# BolA-like protein and a nanobody: a case study in interface chemistry

The target is a eukaryotic BolA-like protein.

Target sequence: MFHGPRQAWVEARLRERFTPTHLEVVNESHGPKENESHFFACIVSEEFEGKKALDRHRLVNAALQNPDGTLPFHALRIAAKTPAQWDADSRVPPAPRCAGGDK

Starting nanobody, numbered sequentially along the chain: QVQLVESGGGLVQPGGSLRLSCAASRSILSMFFMGWYRQAPGKERESVASHFRDGILIYADSVKGRFTISRDNAKNTVYLQMNSLKPEDTAVYYCTTYEAGSEELSWGQGTQVTVSS

Folding the sequences together gives this model.
């Protein structure tokens, strides 16, 4: 299983920023996995309490963005849940629908 | 295209030390990542040590406590200090980075490290 430098960095940044109780980062590259062009991140964190999905999305992107606002890879799919939401539904969909698909 | 030139490889006895250098053709301050991979005969290329621009360092478990990655921004150079070398560290060591505007890693030519008993 390929685990490249972008995946390792995404995992490290998200652990540092959100101190998640659950974190899963999946390399969803359309081409060779070594390109590390697309990721899915499932992040379970108390930092998301009281925040709407759009605000959670902004926080996650801000943790990974370059100073110019771009990501250091092509695309990121995000599932951002609170621990309560995770306890209620801990399935991690493999499709583009994330945690919100059950709501 | 960034050019990466490795140096410092060689033949060393078990328990010995080497310091690898990787000189980049442009400023390393703007690079998202610089790191070292290695490939032993008959094995896949594997990550050894990574230095991200935000200061995060990541090491392979097999080298933690023995290898240290560092950089000198003024010289556009990244180093790998390798201590307590073992025969299983024998490999070609490659410097690598993500080039700006590219989805692919850029690689140096590699430098051979041989740890002989």
């Amino acid at each position: 299983m390929f685990h490249g430098p972008r995946q390792a960095w995404v995992e490290a940044r998200l652990r540092e920023r959100f101190t998640p109780t659950h974190l899963e980062v999946v390399n969803e590259s359309h081409g060779p996995k070594e390109n590390e062009s697309h990721f899915f991140a499932c992040i379970v964190s108390e930092e998301f309490e009281g925040k709407k999905a759009l605000d959670r999305h902004r926080l996650v992107n801000a943790a990974l963005q370059n100073p110019d606002g771009t990501l250091p890879f092509h695309a990121l799919r995000i599932a951002a849940k609170t621990p309560a939401q995770w306890d209620a539904d801990s399935r991690v969909p493999p499709a583009p629908r994330c945690a919100g698909g059950d709501k | 295209q960034v050019q990466l030139v490795e140096s410092g490889g060689g033949l060393v006895q078990p328990g010995g030390s080497l310091r690898l250098s990787c000189a980049a053709s442009r400023s390393i301050l703007s690079m998202f990542f610089m790191g070292w991979y290695r490939q032993a005969p008959g094995k896949e290329r594997e990550s050894v040590a990574s230095h991200f621009r935000d200061g995060i360092l990541i090491y392979a478990d097999s080298v933690k406590g023995r290898f240290t990655i560092s950089r000198d921004n003024a010289k556009n150079t990244v180093y790998l200090q390798m201590n307590s070398l073992k025969p299983e560290d024998t490999a070609v060591y490659y410097c690598t980075t993500y080039e700006a505007g590219s989805e692919e890693l850029s690689w140096g030519q590699g430098t051979q490290v041989t740890v002989s008993s």

All structures and binding outcomes here were computed in silico, by judging the modelled interface; none was measured.

## E103->R

The first change was made in CDR3 of the starting nanobody, the first parent. Binder residue E103 lay at the edge of the interface, only grazing the target's R6, N35 and H74. The change replaced its negative charge with a positive one on a longer side chain.

With E103->R in place, the binder appeared to match the parent in predicted affinity, and the parent was kept. R103 made similarly marginal contacts, now with R6, E34 and N35. One fringe contact set had replaced another, which may be why the reversed charge mattered so little.

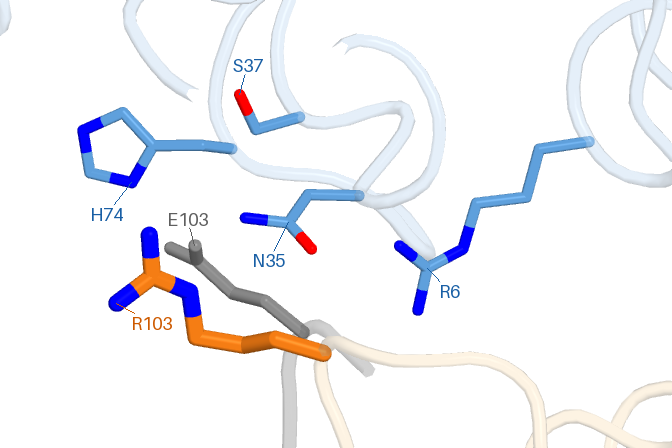
Close-up of E103->R, with the old side chain in gray, the new one in orange and target residues including R6, N35 and H74 in blue. In every panel, a dashed line is a polar contact in that particular model; the text counts only contacts that most of the models share.

## D54->L

D54 sits in CDR2. In the parent it hydrogen-bonded to the target's W9, lay against the same residue and formed a salt bridge with R13. Leucine is similar in size but has neither charge nor hydrogen-bonding ability in its side chain.

D54->L — predicted call: worse. The parent was retained. The prediction gave no dependable placement for L54, so its new contacts cannot be read. The likely reason is the lost charge: leucine cannot form a salt bridge with the target's arginine.

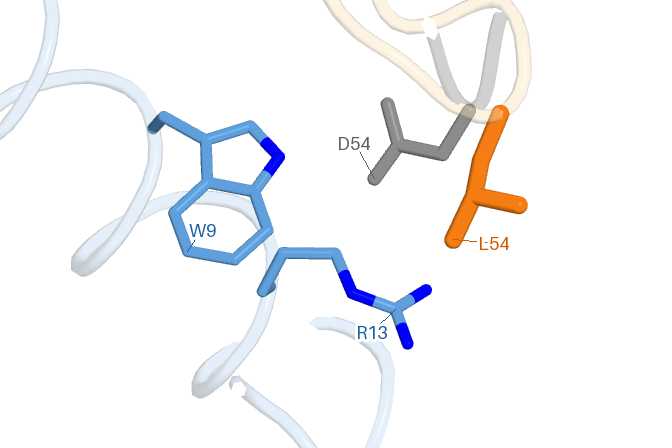
Close-up of D54->L, the variant laid onto the earlier design's pose, with target residues W9 and R13.

## F32->W

In CDR1, F32 rested against the target's R6, W9 and P72. The change exchanged one aromatic side chain for a larger one.

Relative to the parent, F32->W was predicted to make an equivalent binder of the target, and the parent did not change. W32 kept all three contacts. Elsewhere, the hydrogen bond from binder residue R53 to target N66 disappeared, as did the salt bridge from D54 to R13. The preserved aromatic character probably helped W32 hold its place, but the contacts do not explain why those two losses carried no visible cost.

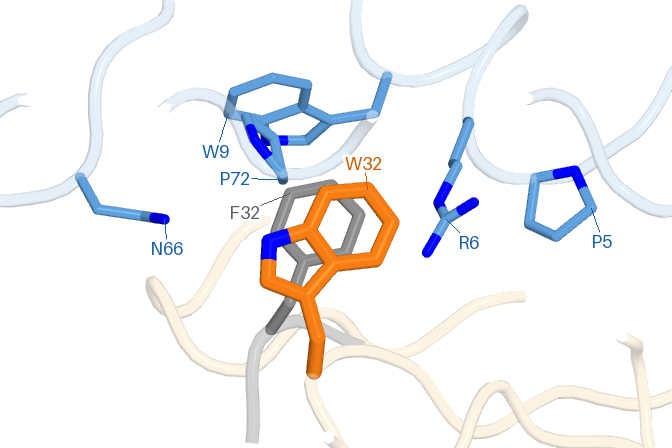
Close-up of F32->W, with target residues R6, W9 and P72 among those drawn.

## I58->Q

I58, in CDR2, placed an aliphatic side chain against the target's A8. Glutamine is comparable in length but ends in a polar amide.

With the parent as the baseline, I58->Q was predicted to lower affinity for the target, so the change was not carried forward. Q58 had no trustworthy modelled position. A plausible reason is that a polar group is a poor substitute for a greasy one beside alanine.

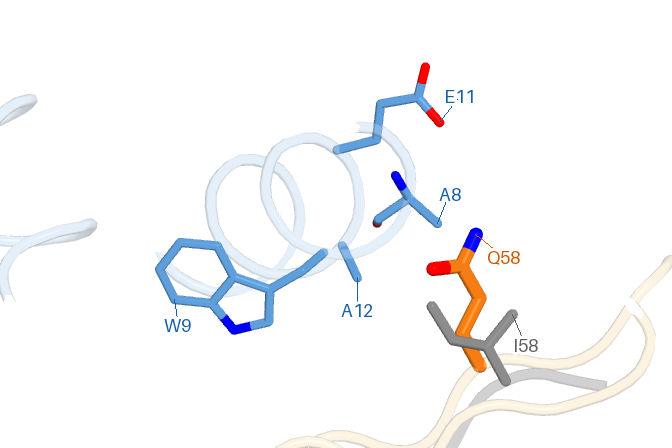
Close-up of I58->Q, with target residues A8 and W9 among those drawn.

## F52->M

F52, also in CDR2, lay against the target's P5 and W9. Methionine is hydrophobic too, but it is flexible and lacks the aromatic ring.

With F52->M in place, the binder appeared to outbind the parent, by prediction, and it became the new parent. M52 kept W9 but not P5, and the whole binding pose shifted. Binder residues S47 and S50 now met P5, and Y37 met E34, while Y98 lost its contact with P5 and its hydrogen bond to E36. Methionine's flexibility may have suited the rearranged surface, although the shift makes it hard to credit any single contact.

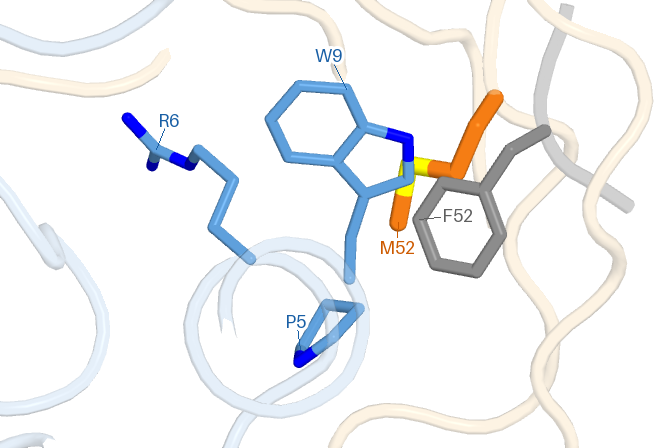
Close-up of F52->M, with target residues P5, R6 and W9.

## Y98->M

In the shifted pose, Y98 of CDR3 lay against the target's R6, P72 and F73, and its side chain hydrogen-bonded to the backbone of F73 and H74. Methionine could offer hydrophobic contact, but neither the ring nor the hydroxyl.

Y98->M — predicted call: far worse. The parent stayed in place. No reliable position emerged for M98. The loss of a side chain that was both aromatic and capable of hydrogen bonding probably contributed.

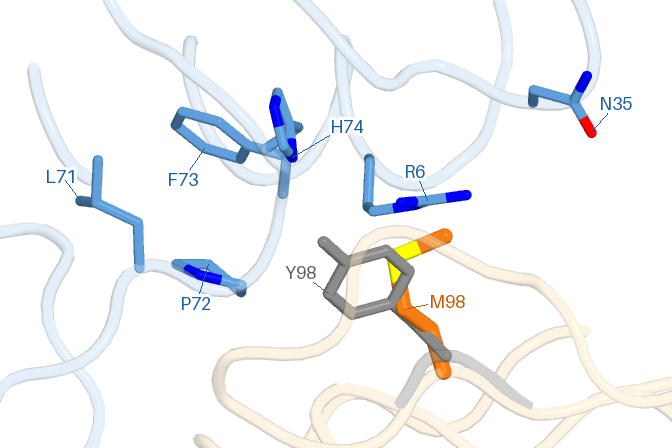
Close-up of Y98->M, the variant laid onto the earlier design's pose, with target residues including R6, P72, F73 and H74.

## M34->V

M34 belongs to CDR1 but had no lasting contact with the target. Valine is shorter and branched, and equally nonpolar.

Relative to the parent, M34->V was predicted to make a better binder of the target, and the candidate became the new parent. V34 did not touch the target either. Some contacts elsewhere were in fact lost: S47 with P5, Y98 with F73, and a hydrogen bond from E103 to H74. The interface contacts therefore do not explain the gain. An effect within the nanobody is possible, but nothing here demonstrates one.

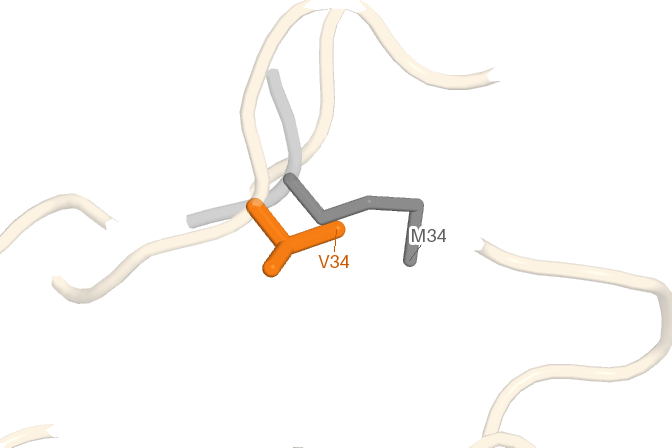
Close-up of M34->V, where no target residue is close enough to be drawn.

## E103->L

Attention returned to E103, which in the current parent only skimmed the target's N35. This change put a hydrophobic side chain where the charged one had been.

With the parent as the baseline, E103->L was predicted to lower affinity for the target by a large margin, and the parent was kept. L103 could not be placed with confidence. Since E103 had so little contact to lose, the contacts do not account for the size of the drop.

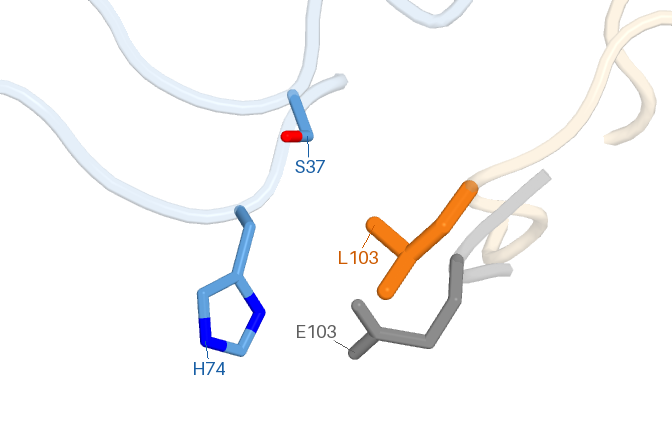
Close-up of E103->L, with target residues S37 and H74.

## D54->N

D54 still hydrogen-bonded to the target's W9, lay against it and formed a salt bridge with R13. Asparagine is nearly the same size and remains polar, but it is neutral, which makes this a finer probe of the position than leucine.

With D54->N in place, the binder appeared to underperform the parent by far, by prediction, and the change was dropped. N54 had no dependable modelled pose. As with leucine, the missing negative charge is the likely cause: polarity alone did not seem to be enough opposite R13.

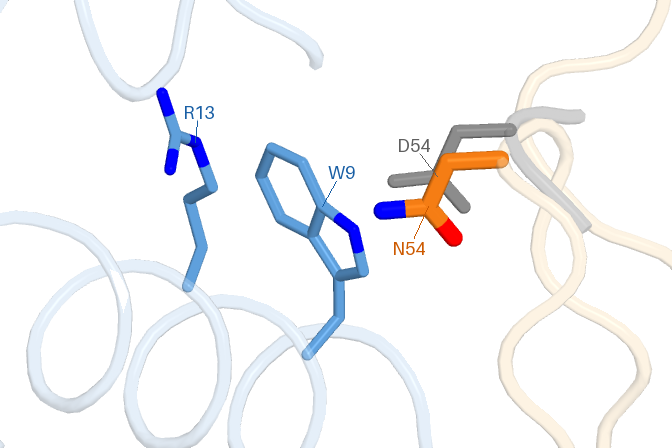
Close-up of D54->N, with target residues W9 and R13.

## S50->L + L105->I

Two changes were made together. S50, in CDR2, touched the target's P5. L105, in CDR3, lightly brushed R6, E34 and N35. The first change added hydrophobic bulk, while the second only altered the branching of an aliphatic side chain.

S50->L + L105->I — predicted call: far worse. The parent was unchanged. Neither new residue could be located reliably. Crowding by the larger L50 is one possibility, but the pair was never separated, so neither change can be blamed on its own.

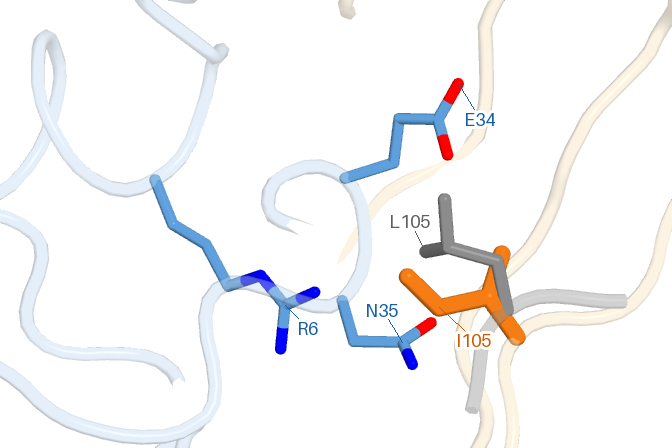
Close-up of L105->I, from the candidate that also carried S50->L, laid onto the earlier design's pose with target residues R6, E34 and N35.

## E103->R + L105->M

This candidate changed two CDR3 positions. E103 made slight contact with the target's N35, and L105 with R6, E34 and N35. Arginine reversed the charge at the first position, and methionine kept the second hydrophobic.

Relative to the parent, E103->R + L105->M was predicted to make a far poorer binder of the target, and it was set aside. R103 reached only the fringe of H74, and M105 only that of E34. The pair found no substantial new contact, which may be part of the reason. E103->R had been neutral in the starting design, but the parent had changed since, so the fault cannot be assigned to M105 alone.

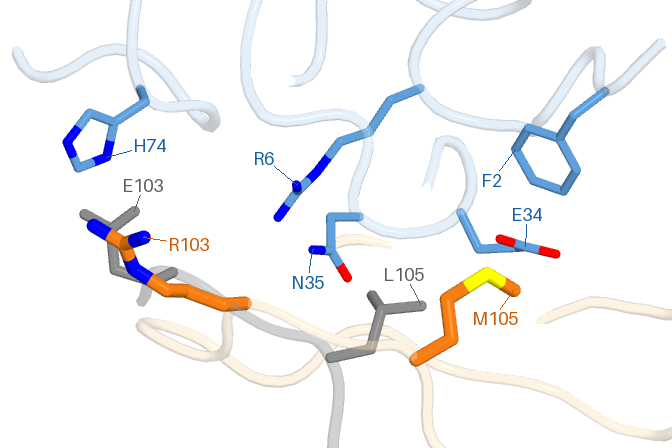
Close-up of E103->R + L105->M, with target residues including R6, E34, N35 and H74.

## E103->L + L105->Q

The same two positions were changed again, starting from the same slight contacts. This time the hydrophobic side chain went to 103 and the polar one to 105.

With the parent as the baseline, E103->L + L105->Q was predicted to raise affinity for the target by a large margin, and the candidate became the new parent. L103 now lay against the target's P72, F73 and H74, and Q105 hydrogen-bonded to R6. A100 also gained contact with P72, while F32 lost R6. The likely reason is a better match of polarity at both places. E103->L alone had fared far worse in the same parent, so the benefit depended on its partner; L105->Q was not tried alone.

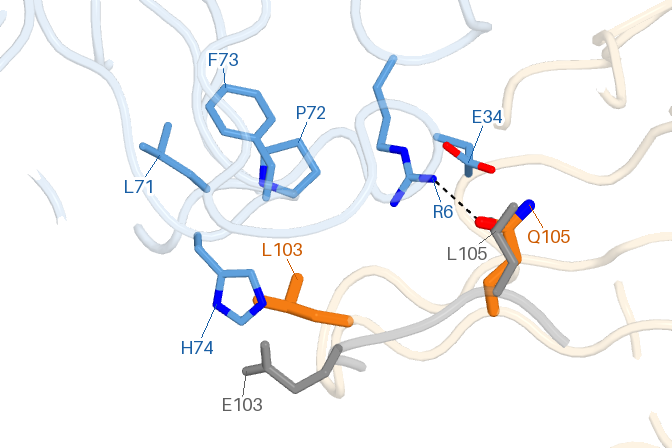
Close-up of E103->L + L105->Q, the old binder laid onto the new pose, with target residues including R6, P72, F73 and H74.

## D54->L in the new parent

Leucine was tried again at position 54, now in the altered background. D54 still hydrogen-bonded to the target's W9 and formed a salt bridge with R13, against which it also lay.

With D54->L in place, the binder appeared to underperform the parent by a wide margin, by prediction, and the parent was retained. L54 again lacked a credible placement. The loss of charge opposite R13 remains the simplest explanation.

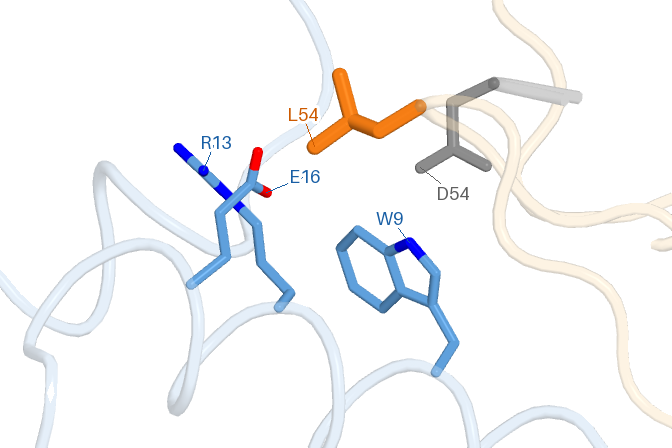
Close-up of D54->L in the newer parent, with target residues W9, R13 and E16.

## I58->T

By this stage I58 touched the target's P5, A8 and W9, a broader hydrophobic contact than in the starting design. Threonine is branched like isoleucine, but smaller and partly polar.

I58->T — predicted call: far worse. The change was not kept. T58 was not positioned with any certainty. Reduced hydrophobic surface is the probable reason, in keeping with the earlier result for glutamine.

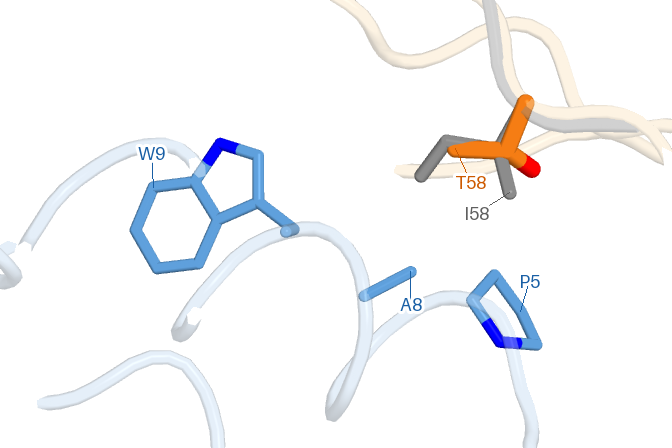
Close-up of I58->T, the variant laid onto the earlier design's pose, with target residues P5, A8 and W9.

## Q105->S

Q105 hydrogen-bonded to the target's R6. Serine is also polar and uncharged, but considerably shorter.

Relative to the parent, Q105->S was predicted to make a far poorer binder of the target, and the parent stood. No firm position was found for S105. Serine may simply be too short to replace glutamine's interaction with R6.

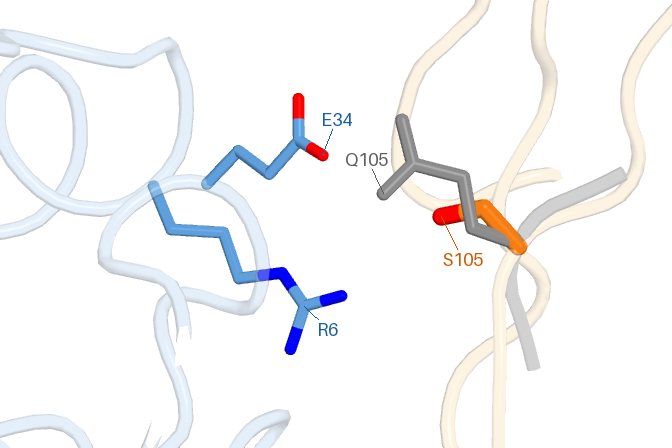
Close-up of Q105->S, with target residues R6 and E34.

## L103->G

L103 lay against the target's P72, F73 and H74. Glycine removed the side chain altogether.

With the parent as the baseline, L103->G was predicted to lower affinity for the target greatly, and the parent was kept. G103 made no lasting contact. I56 gained R13, but S50 lost P5. The missing hydrophobic side chain is the likely main cause.

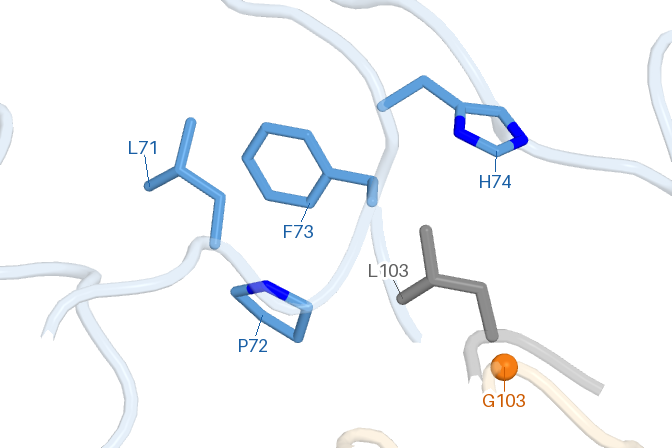
Close-up of L103->G, with target residues L71, P72, F73 and H74.

## The best design

The overall best was the parent carrying F52->M, M34->V and E103->L + L105->Q. It was predicted to bind far better than the starting nanobody, through a confidently modelled interface.

Final nanobody: QVQLVESGGGLVQPGGSLRLSCAASRSILSMFFVGWYRQAPGKERESVASHMRDGILIYADSVKGRFTISRDNAKNTVYLQMNSLKPEDTAVYYCTTYEAGSLEQSWGQGTQVTVSS

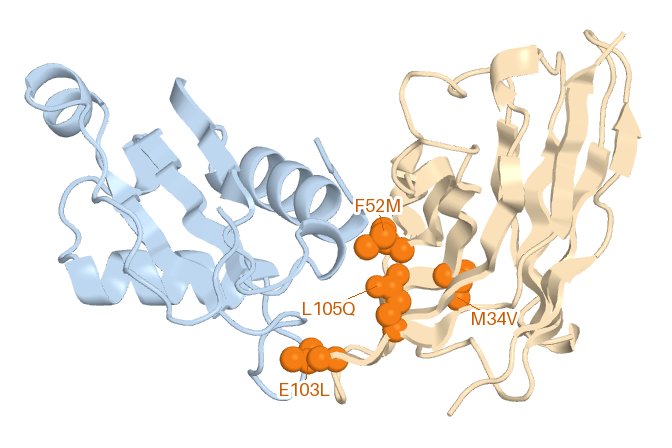
The whole final complex, with the target in pale blue, the binder in pale orange and the side chains that differ from the start as orange spheres.

## What this target wants from a binder

The predictions favor a negative charge at binder position 54, facing the target's R13 and W9. Leucine failed there in two backgrounds, and neutral asparagine failed as well, so aspartate is best left alone.

Around the target's P5, A8 and W9, they favor hydrophobic side chains. Position 58 calls for an aliphatic residue such as isoleucine; glutamine and threonine both fared worse. Position 52 did better with methionine than with phenylalanine. Position 32 accepted either phenylalanine or tryptophan, at least in the starting design.

Near the target's R6 and its P72 to H74 loop, tyrosine at 98 combines an aromatic ring with a hydrogen bond, and methionine did not replace it. Leucine at 103 and glutamine at 105 are best treated as a pair: hydrophobic toward the loop, polar and long enough toward R6. Once both were present, losing either side chain was costly, yet leucine at 103 had failed without its partner.

Some doubts remain. Valine at 34 helped without touching the target, for reasons the contacts do not show. Leucine at 50 was tested only alongside another change, so caution there is reasonable but unproven. F33 and R53 also make contacts in the final design, but neither was varied, so their importance is untested.